Biochemist: What is the target, and where does the binder sit?

Structural biologist: It is a bacterial protein with a carboxymuconolactone decarboxylase-like domain. The site is mostly helical surface plus a short loop. All structures and binding effects here are computed, and none is measured.

Biochemist: The target sequence is MARIPLIEQRNQVEPGGEAAFDLIAESRGKVLGPFAALLHSPELAGRTAHLGAYIRFESGLSGEIRELAILTVARQMDCRYEWAMHVPLARKAGVREEAIIAIRAHRAPAGLTDDEAQIVGYVSQLLASHRVDEETYRALEARLGLRALVELTATAGYYGMIACTLNAFDVMPGPADERLPV

The starting minibinder, our initial working design, is DRRLRALFRRLFALGRKARRTGSEADIDEALEFAKNAPPEVKRTAVLVFKYDAGSERALERYRAILRSQ

The predicted pose of the binder on its target:
């Protein structure tokens, strides 16, 4: 189904790329999804994993805010794989089921709390119209502070790059995974 | 989780400190912290030794610790 071979086992990586494969496998437990594609460029894969670790683990964003942003990117990019992988993570992070339903159905901001709509709106505007309106910008800067707003913006861009990778190479979720209608 | 994030932040900070100082004592501190960390923090530490500490030697020492557990 994918357009390229997915590097999920050590013996599939190019000669000299073994160190990068090991780094991804060790840090993430296994090599799947976007990293299975990225490992065709081993140094890129390693650096992508390192930035991802900052975003997922060191950033000041709450898990709820981070997962709202990621689901919004997946919806805006029509990225089935990213959606499928992150719906369970969003639930564990405390994202309301009603918010997940609203984002999935393109009904945002309907069905969202004001706090959710600020995050979803910010990321949606950035990805769709490439500008964020003054009201949304000021509300989030006041709520999050500048450092966290920069991190939210970077999170959207990072998962946008991941979505590009997944979409360009037709990396698809399994049949039992959460569906994203496109 | 706020507690888990604090552990991650300390792990990254320890790696960066070891890089700034070039000190084996600081590498040892980072290794001891990572050795005793919860699984997700422990797994992520390979990236910290590789990129934040910037030390292949520390990374290999850490891998050896992981194999012994």
């Amino acid at each position: 189904m994918a357009r390229i071979p997915l590097i999920e086992q050590r013996n599939q990586v190019e000669p000299g790329g073994e160190a990068a494969f090991d780094l991804i496998a060790e840090s993430r437990g296994k090599v799947l999804g976007p990293f299975a594609a990225l490992l065709h460029s081993p140094e890129l894969a390693g650096r992508t994993a390192h930035l991802g670790a900052y975003i997922r683990f060191e950033s000041g964003l709450s898990g709820e805010i981070r997962e709202l942003a990621i689901l919004t990117v997946a919806r805006q990019m029509d990225c089935r794989y990213e959606w499928a992988m992150h719906v369970p993570l969003a639930r564990k992070a405390g994202v309301r089921e009603e918010a997940i339903i609203a984002i999935r159905a393109h009904r945002a901001p309907a069905g969202l709390t004001d706090d959710e709509a600020q995050i979803v709106g910010y990321v949606s505007q950035l990805l769709a119209s490439h500008r964020v309106d003054e009201e949304t910008y000021r509300a989030l800067e006041a709520r999050l502070g500048l450092r966290a707003l920069v991190e939210l913006t970077a999170t959207a861009g990072y998962y946008g790059m991941i979505a590009c990778t997944l979409n360009a190479f037709d990396v698809m979720p399994g049949p039992a995974d959460e569906r994203l209608p496109v | 989780d706020r507690r888990l994030r604090a552990l991650f932040r300390r792990l990254f900070a320890l790696g960066r400190k070891a890089r700034r100082t070039g000190s084996e004592a600081d590498i040892d501190e980072a290794l001891e912290f990572a050795k005793n960390a919860p699984p997700e923090v422990k797994r992520t530490a390979v990236l910290v030794f590789k990129y934040d500490a910037g030390s292949e030697r520390a990374l290999e020492r850490y891998r050896a610790i992981l194999r012994s557990q």

What happens to binding with R to K at position 5?

Structural biologist: It is predicted to stay roughly unchanged. In the binder's first helix, R5 hydrogen-bonds to the backbone of target loop residues G60 and L61. Lysine reaches S59 and L61 instead, though near the target's like-charged R66. Either donor seems adequate, and R5 stays.

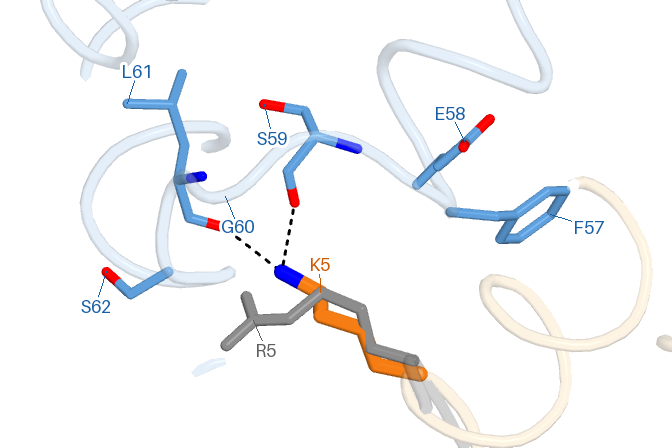
R to K at position 5 near target S59, G60 and L61, with the old side chain gray, the new one orange and target residues blue. The close-ups each come from a single predicted structure, whose polar contacts are dashed; the description keeps to bonds found in a majority of the models.

Biochemist: Describe the effect of E to W at position 40.

Structural biologist: None, as predicted. Both side chains rest against target F57 from the binder's third helix. Binder R5 gains a backbone hydrogen bond to target S59, but the variant has no overall advantage.

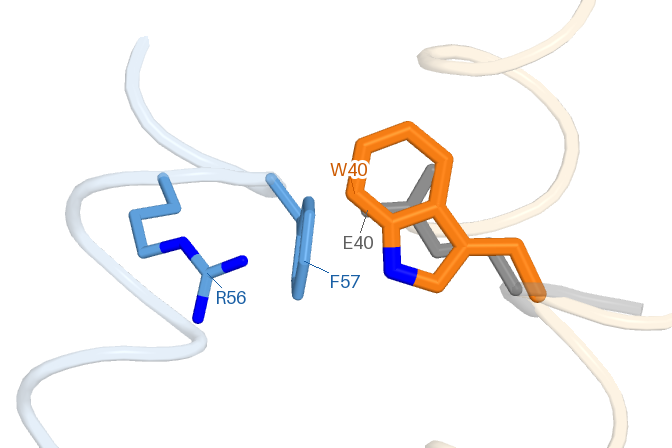
E to W at position 40, beside target R56 and F57.

Biochemist: Does F to L at position 12 make a weaker binder?

Structural biologist: Yes, much weaker in the model. F12, in the first helix, lies against target A53 and E58. Leucine keeps only E58, and the binder's R5 contacts rearrange. The ring probably fills space that leucine cannot.

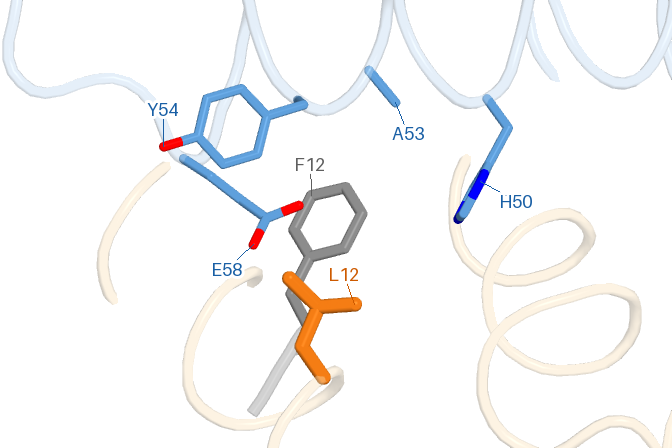
F to L at position 12, with target A53 and E58.

Biochemist: Is F to N at position 8 an upgrade?

Structural biologist: No, a predicted downgrade. Both residues touch target F57 from the first helix, but a small polar amide is presumably a poorer partner for that ring. Binder R5 also loses its hydrogen bond to target G60.

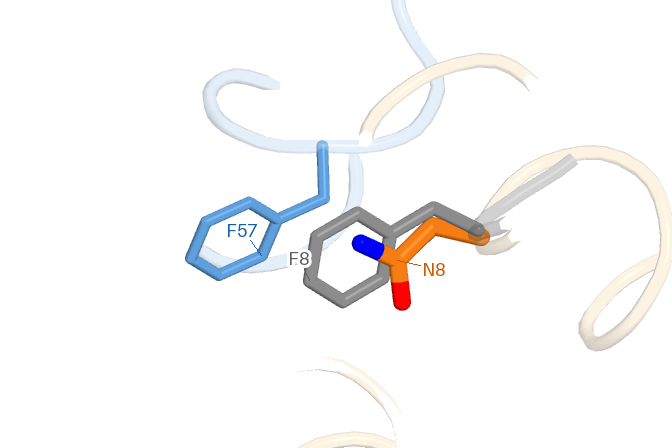
F to N at position 8, next to target F57.

Biochemist: Is R to H at position 16 favourable or unfavourable?

Structural biologist: Unfavourable, by prediction. R16, further along that helix, forms a salt bridge with target E58, which the shorter, mostly neutral histidine only grazes. Binder R9 also stops packing against E58, and R5 loses its bond to G60. Reach and charge both seem useful.

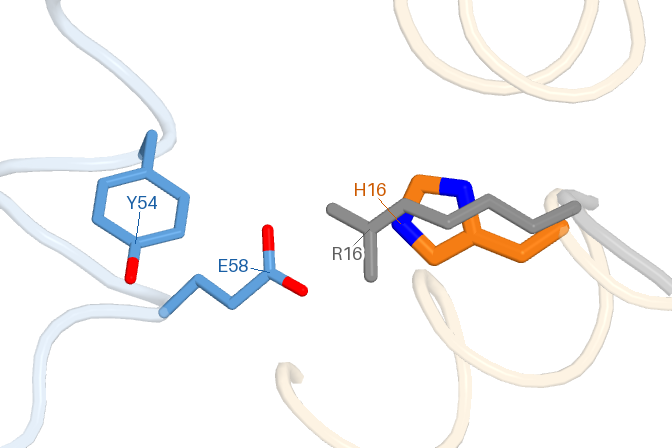
R to H at position 16, with target Y54 and E58.

Biochemist: What if we go with L to S at position 47?

Structural biologist: Predicted binding gets far weaker. From the third helix, L47 nestles among target L23, S27, A49 and H50. With serine the model cannot place the binder reliably, which suggests that this hydrophobic bulk anchors it.

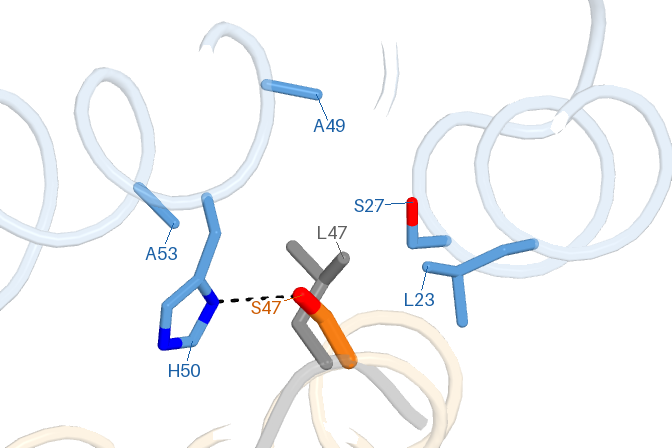
L to S at position 47, among target L23, S27, A49 and H50.

Biochemist: A verdict on R to E at position 63?

Structural biologist: Decline, in predicted binding. R63, in the fourth helix, makes a salt bridge with target E26. Glutamate carries the same charge as E26 and finds no lasting contact.

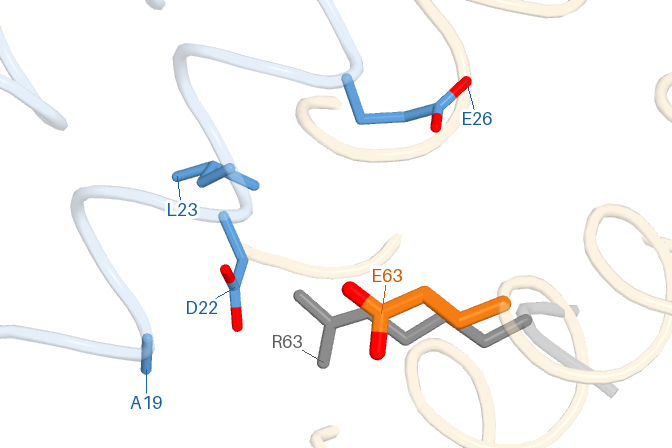
R to E at position 63, near target D22 and E26.

Biochemist: Does E to R at position 40 weaken binding?

Structural biologist: Not weaker, just equivalent in the model. Arginine leans on target F57 as glutamate does. With acidic, basic and aromatic residues faring alike, this position looks permissive. The working design is still the starting sequence.

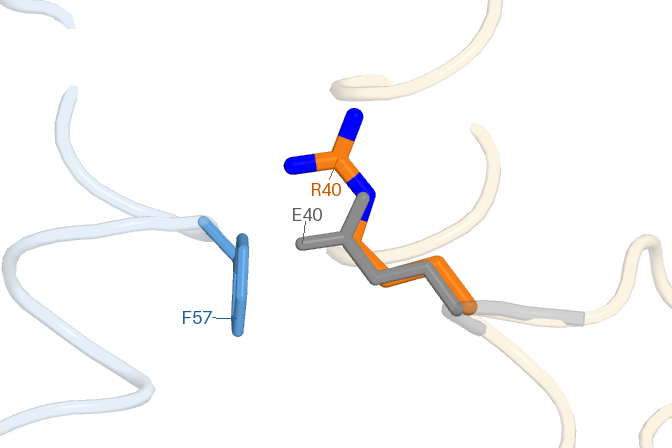
E to R at position 40, beside target F57.

Biochemist: Would T to Q at position 44 be an upgrade?

Structural biologist: Yes, a predicted upgrade. T44, in the third helix, only brushes target S27, A53 and F57. Glutamine hydrogen-bonds to the S27 backbone and packs against F57, while binder E40 loses its F57 contact. The longer side chain apparently spans a gap. Q44 joins the working design.

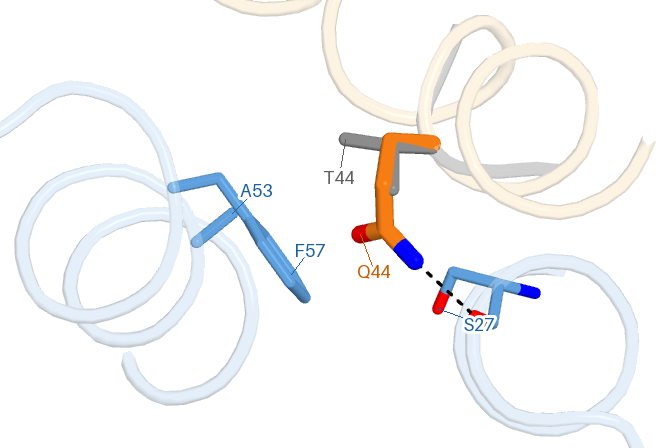
T to Q at position 44, with target S27, A53 and F57.

Biochemist: Favourable or unfavourable: R to L at position 63?

Structural biologist: It is computed to be unfavourable. The salt bridge to target E26 disappears and leucine makes no stable contact, although binder L66 now touches E26. Since neutral and acidic replacements both fall short, the positive charge probably matters.

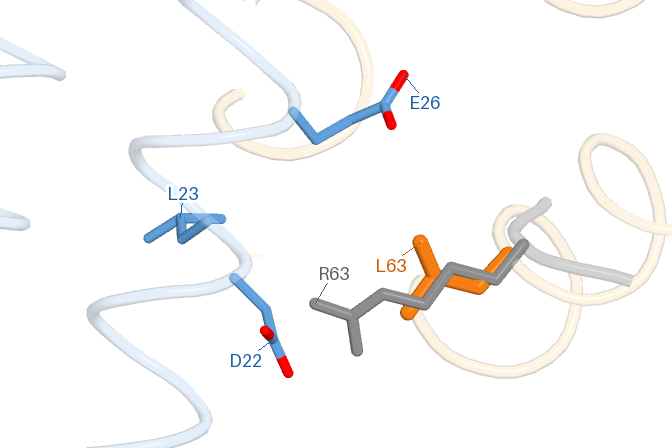
R to L at position 63, near target D22, L23 and E26.

Biochemist: What does E to A at position 60 do?

Structural biologist: Very little to predicted binding. Neither residue at this fourth-helix position engages the target consistently, so E60 stays.

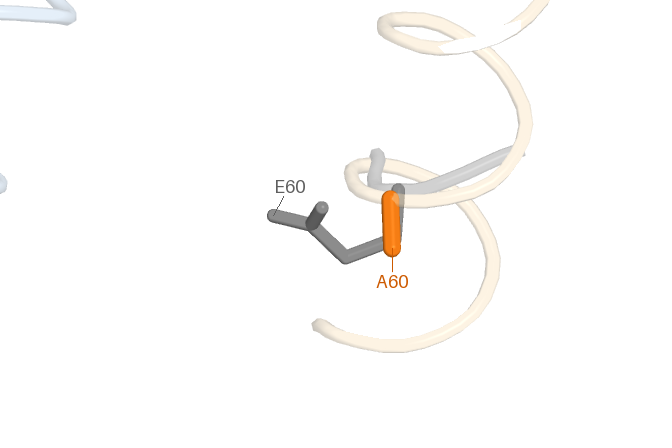
E to A at position 60, with no target residue close enough to be drawn.

Biochemist: Sum up F to K at position 12.

Structural biologist: Decline, the model says. Lysine forms a salt bridge with target E58, but binder R16 loses its own, so the bridge merely changes hands. Binder R5 gains contact with E58, yet position 12 no longer packs on target A53. Leucine loses that too, which again argues for the ring.

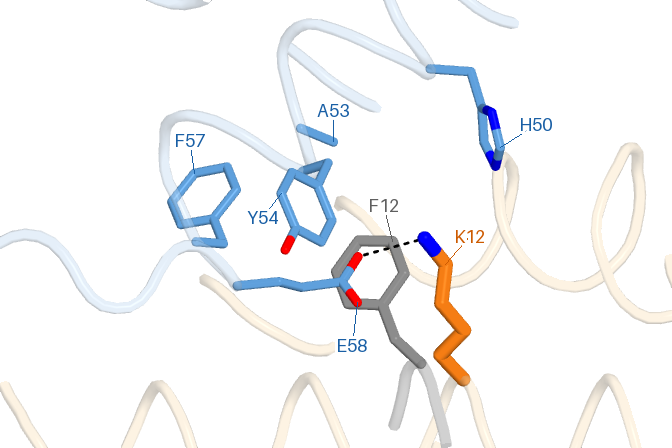
F to K at position 12, with target A53, F57 and E58.

Biochemist: Is the binder weaker with Y to L at position 51?

Structural biologist: Yes, predicted to be far weaker. Y51, in the third helix, lies across target L23, G46, R47 and H50. Leucine leaves no trustworthy bound arrangement, so hydrophobicity alone seems insufficient without tyrosine's broad ring or hydroxyl.

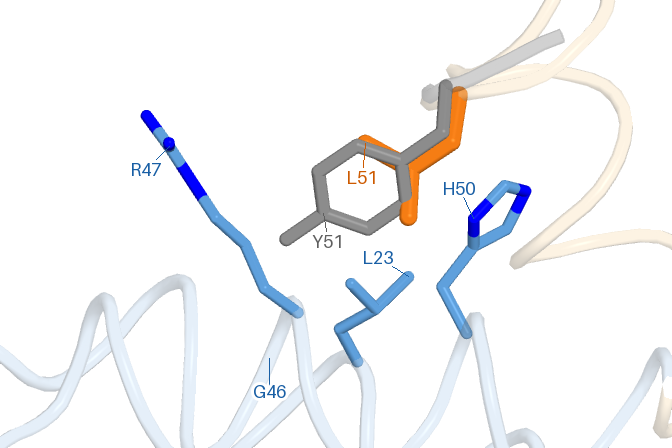
Y to L at position 51, among target L23, G46, R47 and H50.

Biochemist: Does D to Y at position 52 count as an upgrade?

Structural biologist: No, a large predicted downgrade. D52, also in the third helix, hydrogen-bonds to target H50. With tyrosine the binder's placement becomes uncertain. Losing a compact acceptor or adding bulk could each be responsible.

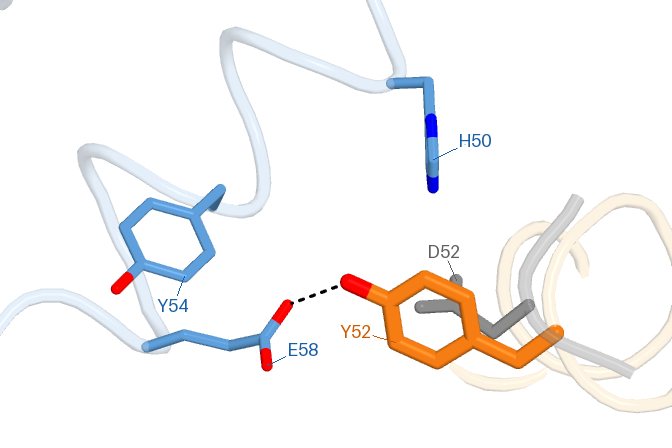
D to Y at position 52, with target H50, Y54 and E58.

Biochemist: And K to H at position 50, favourable or unfavourable?

Structural biologist: Favourable, as modelled. Both residues pack against target L23 from the third helix, so that contact alone doesn't explain it. Neighbouring binder Y51 gains hydrogen bonds to the backbone of target G46 and R47, while binder L47 loses touch with target A49. Histidine may let the tyrosine seat better. The working design now carries Q44 and H50.

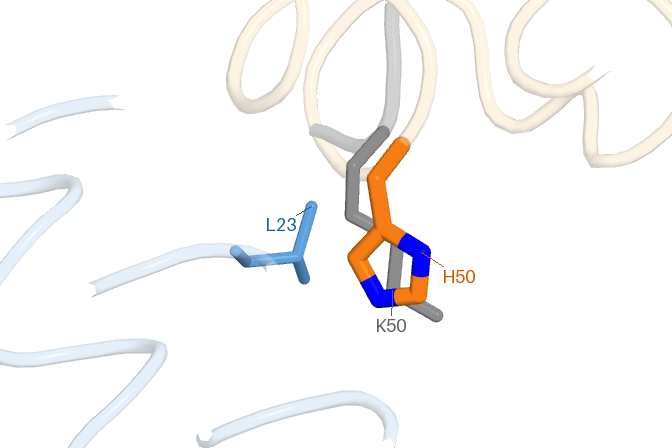
K to H at position 50, against target L23.

Biochemist: What happens with Q to K at position 44?

Structural biologist: Predicted binding drops sharply. Lysine keeps the hydrogen bond to target S27 and the packing on F57, with small contact shifts at binder R5 and R9. However, it puts a positive charge near target R28 and R56, and repulsion is the likely cost. Q44 stays.

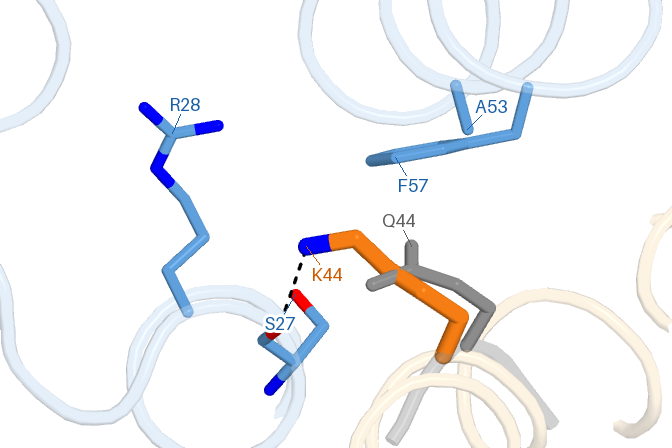
Q to K at position 44, with target S27, R28 and F57.

Biochemist: Which design comes out best overall?

Structural biologist: The one with T to Q at position 44 and K to H at position 50. It is predicted to bind far better than the start, with a confidently modelled interface.

Its sequence is DRRLRALFRRLFALGRKARRTGSEADIDEALEFAKNAPPEVKRQAVLVFHYDAGSERALERYRAILRSQ

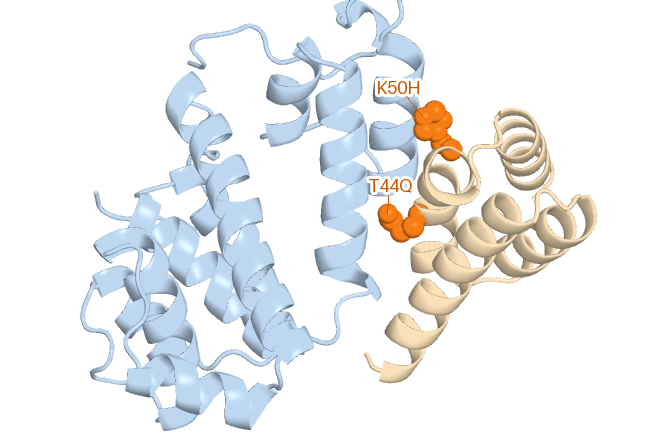
The whole final complex, with the target pale blue, the binder pale orange and the side chains that differ from the start as orange spheres.

Biochemist: So what does this target want from a binder?

Structural biologist: The predictions favour aromatic rings at binder positions 8 and 12, against target F57 and A53, and arginines at 16 and 63, paired with target E58 and E26. In the third helix they favour hydrophobic L47, Y51 across target G46, R47 and H50, and compact D52 bonding to target H50. Neutral Q44 reaches the target's S27 backbone, and histidine is preferred to lysine at binder position 50.

Positions 40 and 60 look tolerant, and 5 accepts lysine. The predictions argue against shrinking L47 or Y51, removing either phenylalanine ring, giving up either salt bridge, putting tyrosine at 52, or placing a positive charge at 44.